An exposed phenylalanine stood out on one helix of this site, beside two tyrosines and a patch of glutamates. The target was a polymerase nucleotidyl transferase domain-containing protein from Planctomycetota, and the binder was an antibody Fv. All structures were modeled, and the effects on binding are estimates that no experiment has tested.

Target sequence: MIESKRDYSKEIADICKQHNVKYMGLRGSSYDQENIGTEDPEIYFLVEFFPMEPKEYGRCYFGLEKELENLFGREVILCDLTGITLPELLGPLTKRKTDIYKA

Starting binder: VH: EVQLQQSGAELVKPGASVKLSCTASGFLIVYHLMHWVKQRPEQGLEWIGRIKVSRGRTKYDPKFQGKATITADTSSNTAYLQLSSLTSEDTAVYYCARDEFGDYWGQGTTLTVSS VL: DIVLTQSQKFMSTSVGDRVSVTCKASQNIYSDLAWYQQKPGQSPKALIYSADNRASGVPDRFTGSGSGTDFTLTISNVQSEDLAEYFCQQYLSLPYTFGGGTKLEIK

In silico complex, binder last:
């Protein structure tokens, strides 16, 4: 947990900048590394993008997914918050769990 | 505006198969997880499974393994639930939902399995 | 499987009241809990995700609280249109599971 946060902060920020990310956070289960079963464990990221054209969205979404998978060596699930919540509704979650990038 | 439009009610006989559809508008399913949920009267909600559409990868509740098959067609922006070897226990309302916190749900499809 | 228990199956209240719907998880689910409202004849509608974040368009009289195993949906200033069944759902691990529901009657 502690090593993961310290080891990856710069890489995550660079990846997020390259993919038009406004906000990225981890879901609580992704902090719990003891949830390593026999199956391929997934990392769940909460993500919000800046507005963009549909074809650029695809580049950013799949590029982000791939870069994060390469970085962590595990499958990544991106939970795009753009259609669910406003920034003010994200506050308590981000303070409690983990913001990992804010633009 | 985000909507999930499900196919119409089905009346089928035991032993048959059925394929229910869920067509998205306002977003592309290729960027999401699509889930299916069963609701029986007075019995609550049961998660059937999901598909990560971009990968075609499915995961199911073990009790629906072999009963349910979830697929998706990105060109029509539609997710599907196929149910096989139908019995009266499959009589229910079936919902599709987007992503793991179910931010959008379809209107539901009533399936009735009757002789 | 993670079991979610909503100990009260039915609750009755009046317009303007405050009510709390509880949900208890069989193990730590951190904050990976959602609340849904299902009005008669309708599909479920998301109210709360991540235990305490309101979904888009949900009135601020709906608040979620709790973490770990004990979660609460609080409805302040209850309105007649809040007549519904309320479900909790965990999305920490597969299979995702739902609470048994709490039916709210408004007099």
């Amino acid at each position: 947990m502690i090593e993961s946060k310290r080891d990856y902060s710069k890489e995550i920020a660079d990846i997020c900048k390259q993919h038009n990310v406004k906000y990225m956070g981890l879901r609580g289960s992704s902090y719990d590394q003891e949830n390593i079963g026999t199956e391929d464990p997934e990392i769940y990221f909460l993500v919000e993008f800046f507005p963009m054209e549909p074809k650029e969205y695809g580049r950013c979404y799949f590029g982000l997914e791939k870069e994060l998978e390469n970085l962590f060596g595990r499958e990544v699930i991106l939970c795009d918050l753009t259609g669910i919540t406003l920034p003010e509704l994200l506050g308590p979650l981000t303070k409690r769990k983990t913001d990992i990038y804010k633009a | 505006e985000v909507q999930l439009q499900q196919s119409g009610a089905e009346l089928v006989k035991p032993g048959a198969s059925v394929k229910l559809s869920c067509t998205a508008s306002g977003f592309l399913i290729v960027y999401h997880l699509m889930h299916w949920v069963k609701q029986r009267p007075e019995q609550g909600l049961e998660w059937i499974g999901r598909i990560k559409v971009s990968r075609g990868r499915t995961k199911y509740d073990p009790k629906f393994q072999g009963k349910a098959t979830i697929t998706a067609d990105t060109s029509s922006n539609t997710a599907y639930l196929q149910l096989s070897s139908l019995t009266s226990e499959d009589t229910a309302v079936y919902y599709c939902a987007r992503d793991e916190f179910g931010d959008y749900w379809g209107q539901g499809t009533t399936l009735t399995v009757s002789s | 499987d993670i079991v979610l228990t909503q100990s009260q199956k039915f609750m009755s209240t009046s317009v303007g009241d405050r009510v709390s719907v509880t949900c208890k998880a069989s193990q730590n689910i951190y904050s990976d809990l959602a609340w849904y409202q299902q009005k008669p004849g309708q599909s479920p509608k998301a109210l709360i995700y991540s235990a305490d974040n309101r979904a888009s368009g949900v009135p601020d009289r709906f608040t979620g609280s709790g973490s770990g195993t004990d979660f609460t949906l609080t409805i302040s200033n209850v309105q007649s249109e809040d007549l519904a069944e309320y479900f909790c759902q965990q999305y920490l691990s597969l299979p995702y599971t739902f609470g048994g529901g709490t039916k709210l009657e408004i007099k």

HC and LC mark the binder's heavy and light chains, each numbered sequentially rather than by an antibody scheme; residues without a chain label belong to the target. At the start, HC V30, HC Y31 and HC S54 gathered around that phenylalanine, F62. Basic side chains of CDR-H2 paired with E42, E65, E69 and E75, while HC E100 paired with R27. Each mutant was built on the best design so far, called the parent sequence.

HC K52->L + HC R55->K + LC D32->E, compared with the parent sequence, was predicted to reduce affinity sharply. HC K52 had formed salt bridges with E65 and E75 and a hydrogen bond to the V76 backbone, while HC R55 had paired with E65 and E69. Leucine can make none of lysine's polar bonds, which made it a plausible culprit. However, the mutant could not be placed reliably on the target, and the three edits could not be separated.

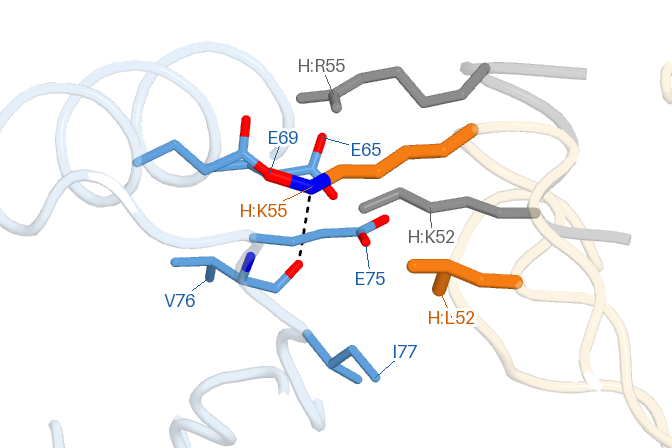
HC K52->L + HC R55->K, with old side chains in gray, new ones in orange, and target E65, E69, E75, V76 and I77 in blue. These views use one predicted model apiece and draw its polar contacts as dashes; the description keeps to bonds found in a majority of the models.

Grafting HC R55->H onto the parent sequence left its predicted grip about the same. Histidine lay against E65 and E69 and replaced the arginine's salt bridges with hydrogen bonds, while HC K52 lost its bond to the V76 backbone. A hydrogen-bonding side chain apparently could stand in for a full charge here. The edit was not kept.

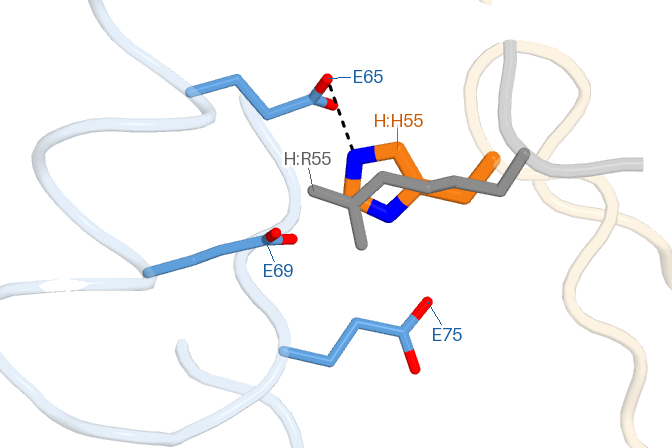
HC R55->H beside target E65, E69 and E75.

Carrying LC D32->H, the binder was impaired in predicted binding. The original aspartate had only grazed S29, and the mutant's placement was too uncertain to interpret, so the contacts did not explain the loss.

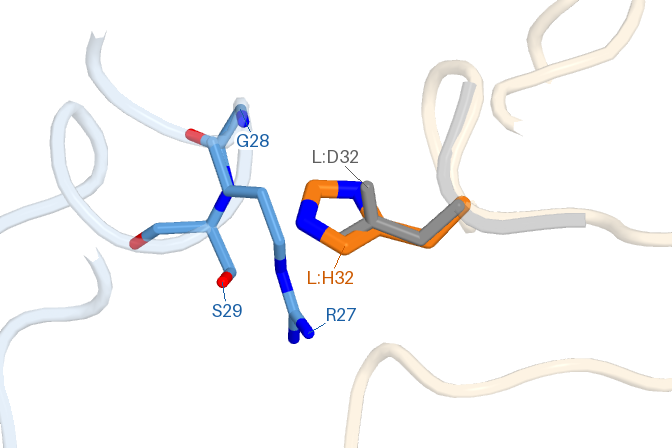
LC D32->H, laid onto the earlier design's pose, near target R27, G28 and S29.

Introducing LC R54->M left computed affinity essentially unchanged. Neither arginine nor methionine made lasting contact with the target from this CDR-L2 position, so removing the charge probably cost nothing at the interface. The starting design remained the parent sequence.

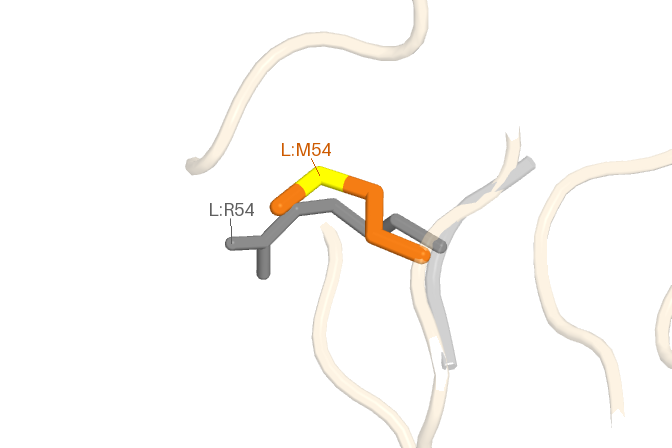
LC R54->M, with the old binder laid onto the new pose and no target residue near enough to draw.

With HC E100->D, the binder was expected to bind more avidly, and this mutant became the parent sequence. Aspartate, one methylene shorter than glutamate, kept the CDR-H3 salt bridge to R27 and also lay against that side chain. The binder shifted: HC R50 settled against Y44 and LC Y96 gained a hydrogen bond to R27, although HC K52 let go of the V76 backbone. Holding the same charge on a shorter arm may have allowed a closer fit around R27.

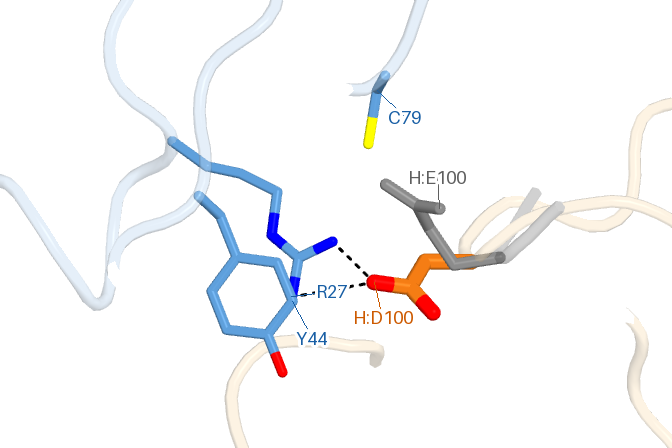
HC E100->D with target R27, Y44 and C79.

HC F101->L + LC Q27->V was predicted to enhance affinity over the parent sequence, and both edits were carried forward. The CDR-H3 phenylalanine had rested on L81, whereas leucine found no regular partner, and LC position 27 had none before or after. The gain may have come from the accompanying change of pose, in which HC R50 left Y44 and paired with E75, HC K52 paired with E69, and HC R57 released E42. Neither edit could be credited alone.

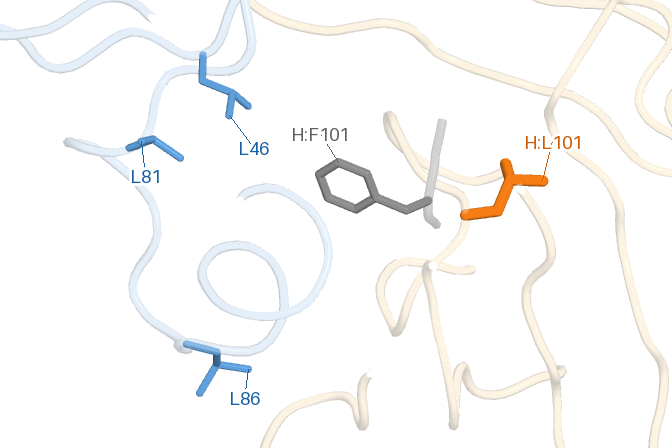
HC F101->L with target L46, L81 and L86.

Grafting HC Y31->M + LC S50->W + LC S56->H onto the parent sequence greatly loosened its modeled grip. In CDR-H1, the tyrosine had covered Y57, G58, Y61 and F62, with a backbone hydrogen bond to Y61; methionine reached only Y57 and F62. Tryptophan gave up the hydrogen bonds of LC S50 with P92 and K95, LC position 56 moved from E88 to L86, and the pose shifted. Losing a flat ring against the helix and adding bulk in CDR-L2 could each have contributed.

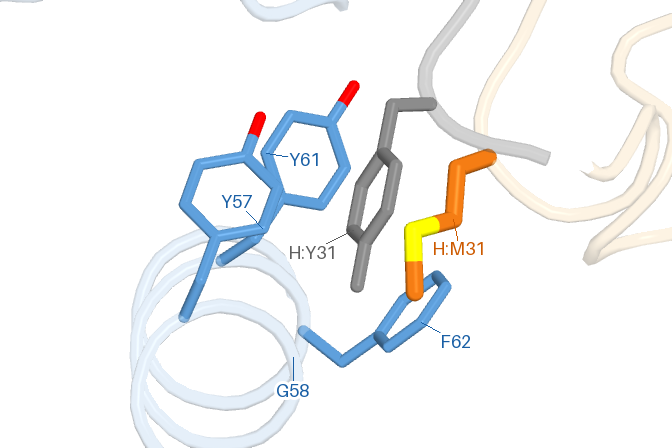
HC Y31->M against target Y57, G58, Y61 and F62.

Carrying HC K52->Q + HC L101->F + HC D103->F, the binder was improved in predicted binding and became the parent sequence. Glutamine gave up the lysine's salt bridges but hydrogen-bonded to E65 and the V76 backbone and stayed against I77. The restored HC F101 now nestled against R27, C79 and L93. HC F103 made no persistent contact, but it replaced an aspartate that had sat near the like-charged E88. Well-placed neutral hydrogen bonds, added packing and relief of repulsion were all possible sources of the gain.

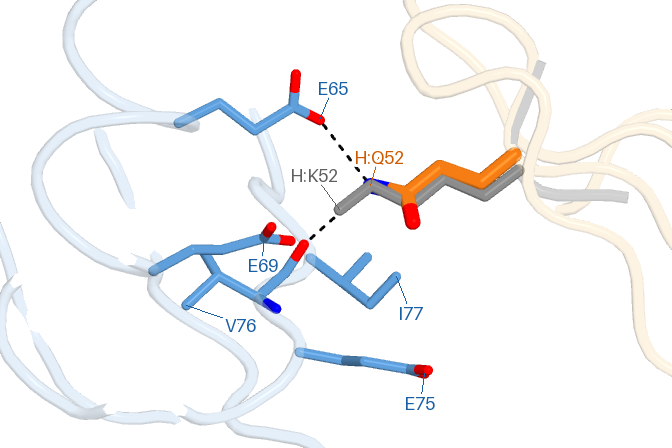
HC K52->Q among target E65, E69, E75, V76 and I77.

Introducing HC V30->A made little difference to predicted affinity, and valine stayed. It had leaned on F62, which the smaller alanine only brushed. With HC Y31 and HC S54 also covering that ring, the valine's share was probably modest.

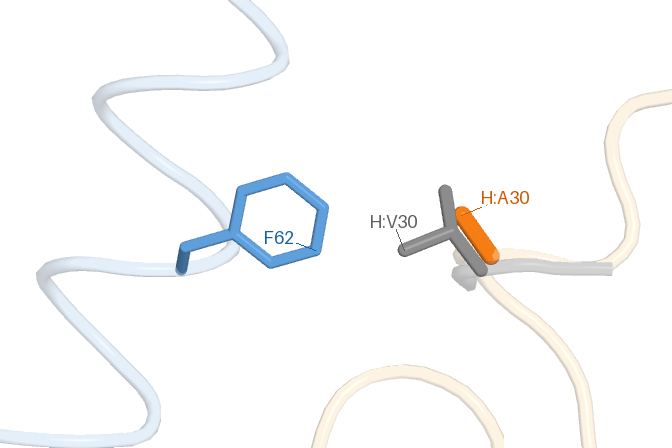
HC V30->A next to target F62.

With LC D52->E + LC R54->G, the binder was expected to bind much as before. Either acid formed the salt bridge to K95, perhaps because a flexible lysine can adjust to its partner's length. LC position 54 again stayed out of contact. Neither edit was retained.

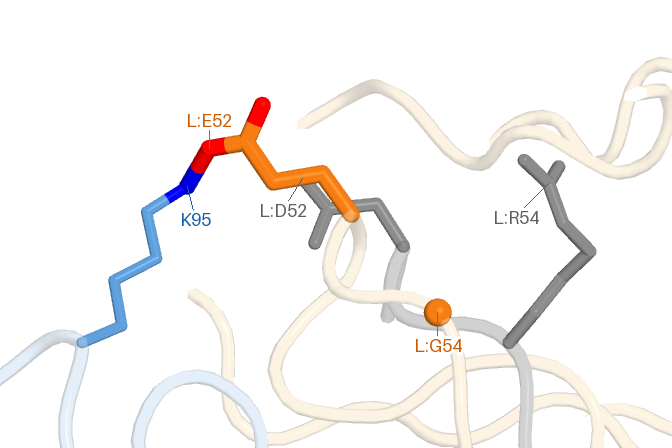
LC D52->E + LC R54->G with target K95.

LC S56->V, compared with the parent sequence, was predicted to preserve affinity and was not adopted. Serine had no consistent partner in this pose, and valine only skimmed L89. So light a hydrophobic touch was presumably too little to matter.

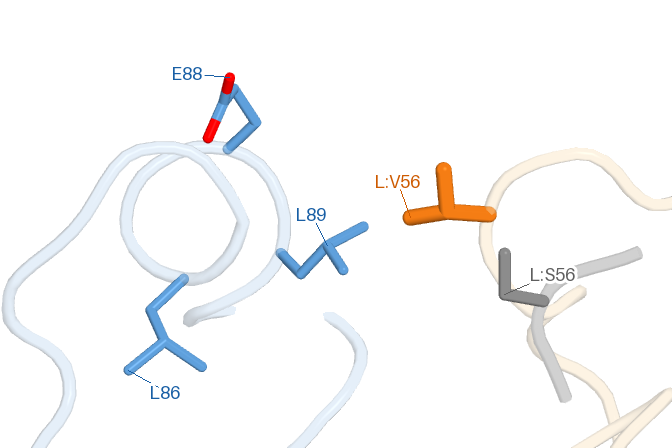
LC S56->V near target L86, E88 and L89.

Grafting HC Y31->R + LC R54->W onto the parent sequence loosened its predicted grip. Arginine kept contact with Y57 and Y61, including the backbone hydrogen bond, but lost G58 and F62. The tryptophan did not engage the target, and its position had already tolerated methionine and glycine. Suspicion therefore fell on HC R31, a narrow, charged side chain on a largely aromatic surface.

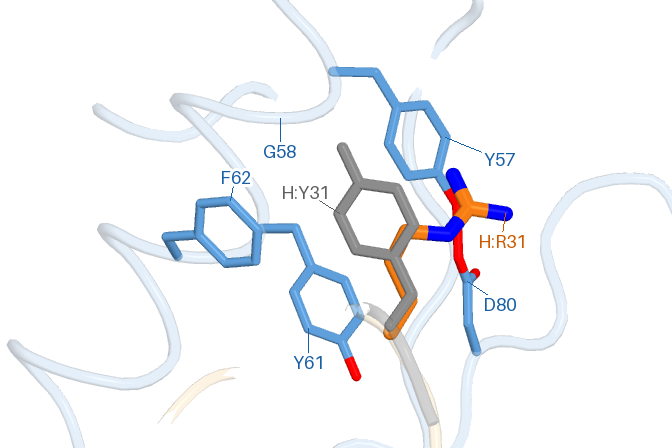
HC Y31->R with target Y57, G58, Y61, F62 and D80.

Carrying HC S54->T + LC L94->S, the binder was severely impaired in modeled binding. Threonine kept the serine's contact with F62 and its hydrogen bond to E65, and also reached Y61. In CDR-L3, a faint contact with E42 disappeared, and elsewhere HC K59 lost its salt bridge to E75. These changes hardly accounted for so large a drop. The extra methyl group may have crowded the helix, or the leucine may have supported the neighboring loops.

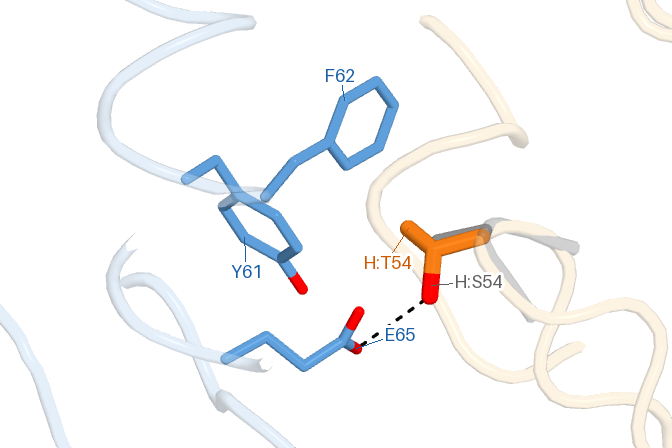
HC S54->T beside target Y61, F62 and E65.

Introducing HC Y31->F + HC Q52->D + LC N53->T decreased computed affinity steeply. Phenylalanine reproduced the tyrosine's contacts, and threonine rested on P92 as asparagine had. Aspartate, however, lost the glutamine's hydrogen bonds to E65 and V76 and its contact with I77, and it brought a negative charge close to E65. That repulsion, together with the lost bonds, was the likeliest cause, although the edit was not tested alone.

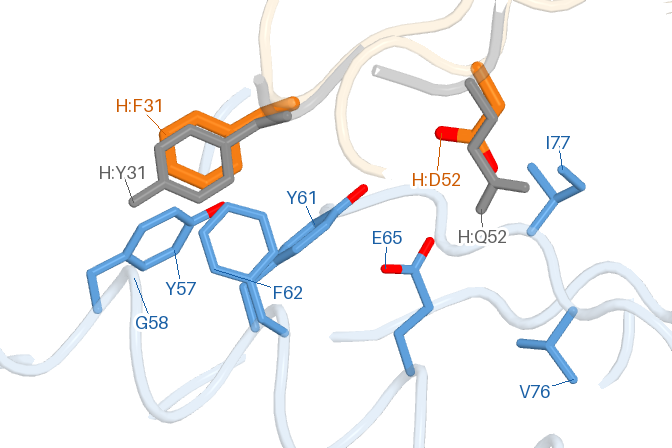
HC Y31->F + HC Q52->D with target Y57, G58, Y61, F62, E65, V76 and I77.

With LC L92->I, the binder was expected to hold the target about as well as before. The CDR-L3 leucine had scarcely reached S29, while isoleucine lay against target D32 and I36. New contacts did not translate into a predicted gain, and leucine stayed.

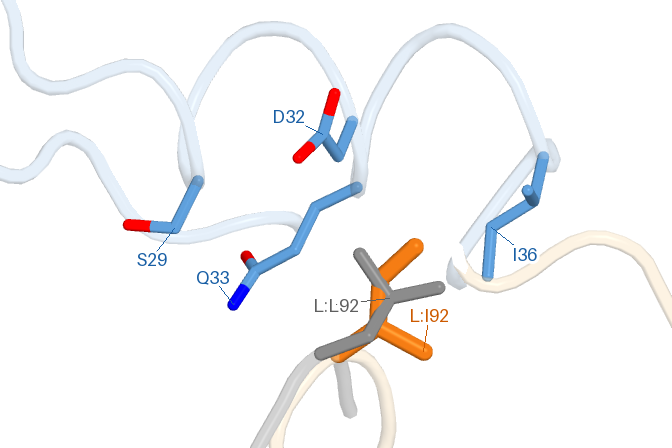
LC L92->I near target S29, D32, Q33 and I36.

HC R55->Y + HC F101->Q was predicted to reduce affinity relative to the parent sequence. Tyrosine lay along E65 and E69 but could not replace the salt bridge to E69. Glutamine left the phenylalanine's site at R27, C79 and L93 and touched L46 instead. As the pose shifted, LC Y91 met R27 and LC Y96 hydrogen-bonded to Y44, apparently without making up for the lost charge pair, the lost packing, or both.

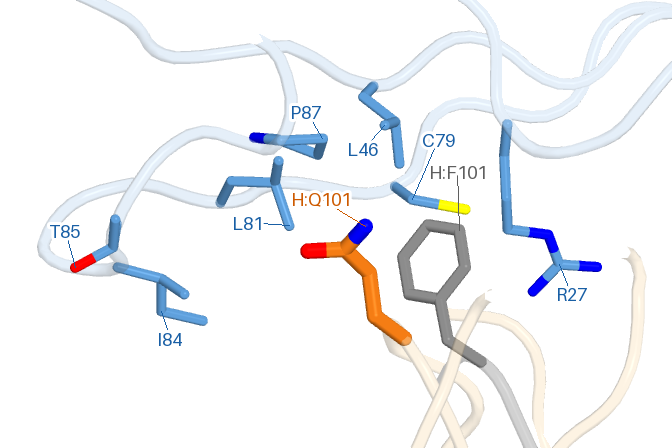
HC F101->Q with target R27, L46, C79, L81, I84, T85 and P87.

Grafting HC Y31->F + LC S50->A onto the parent sequence left its modeled grip about the same, and neither edit was kept. Phenylalanine again preserved the tyrosine's contacts, while alanine exchanged a marginal touch on P92 for a backbone hydrogen bond to K95. This suggested that the ring at HC position 31 mattered more than its hydroxyl, and it strengthened the earlier case against HC Q52->D.

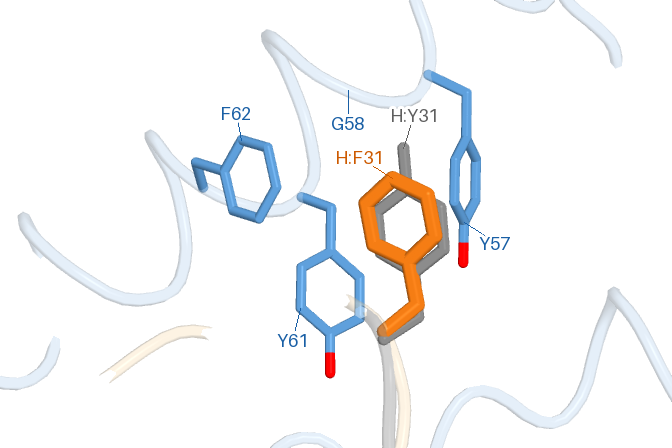
HC Y31->F against target Y57, G58, Y61 and F62.

Carrying LC Y30->L + LC N53->G + LC S56->I, the binder was roughly unchanged in predicted binding, so the parent sequence stood. Leucine met target D32 whereas tyrosine had met R96, glycine nearly lost touch with P92, and isoleucine gained contact with L89. Either these light-chain contacts counted for little, or their gains and losses canceled.

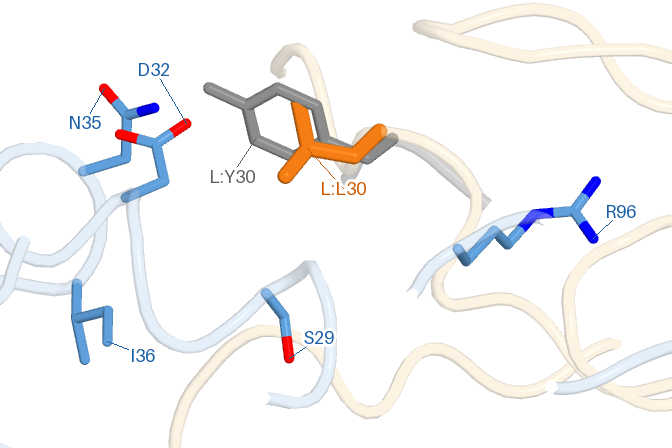
LC Y30->L with target S29, D32, N35, I36 and R96.

The best design overall carried HC K52->Q + HC E100->D + HC D103->F + LC Q27->V, with HC F101 back as it began. It was predicted to bind far better than the starting binder, and its interface was modeled with confidence.

Final binder: VH: EVQLQQSGAELVKPGASVKLSCTASGFLIVYHLMHWVKQRPEQGLEWIGRIQVSRGRTKYDPKFQGKATITADTSSNTAYLQLSSLTSEDTAVYYCARDDFGFYWGQGTTLTVSS VL: DIVLTQSQKFMSTSVGDRVSVTCKASVNIYSDLAWYQQKPGQSPKALIYSADNRASGVPDRFTGSGSGTDFTLTISNVQSEDLAEYFCQQYLSLPYTFGGGTKLEIK

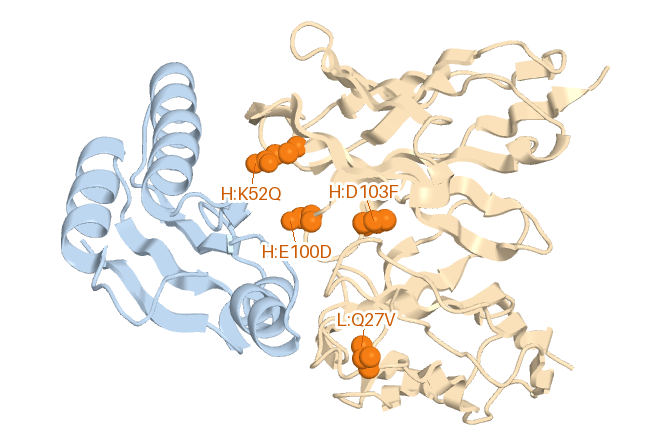
The whole final complex, with the target in pale blue, the binder in pale orange, and side chains that differ from the start as orange spheres.

The predictions favored a binder whose heavy chain carried most of the interface. The helix face from Y57 to F62 was best served by an aromatic ring at HC position 31, either tyrosine or phenylalanine, with the small HC S54 alongside. The acidic patch suited positive charges and hydrogen-bond donors: HC R50, HC R57 and HC K59, arginine or histidine at HC position 55, and glutamine at HC position 52 reaching both E65 and the V76 backbone. Near R27, aspartate was preferred to glutamate at HC position 100, the only gain traced to a single edit. HC F101 supplied packing in the final pose, although leucine there had also been part of an improvement. The light chain offered an acid to K95 and tolerated several changes at LC positions 30, 53, 54, 56 and 92.

The predictions argued against histidine at LC position 32 and, less directly, against acids facing E65 or E88. They also disfavored mutants with methionine or arginine at HC position 31, leucine at HC position 52, tryptophan at LC position 50, or the pairs HC S54->T + LC L94->S and HC R55->Y + HC F101->Q. Because those edits came in groups, each remained a suspect to avoid rather than an established cause.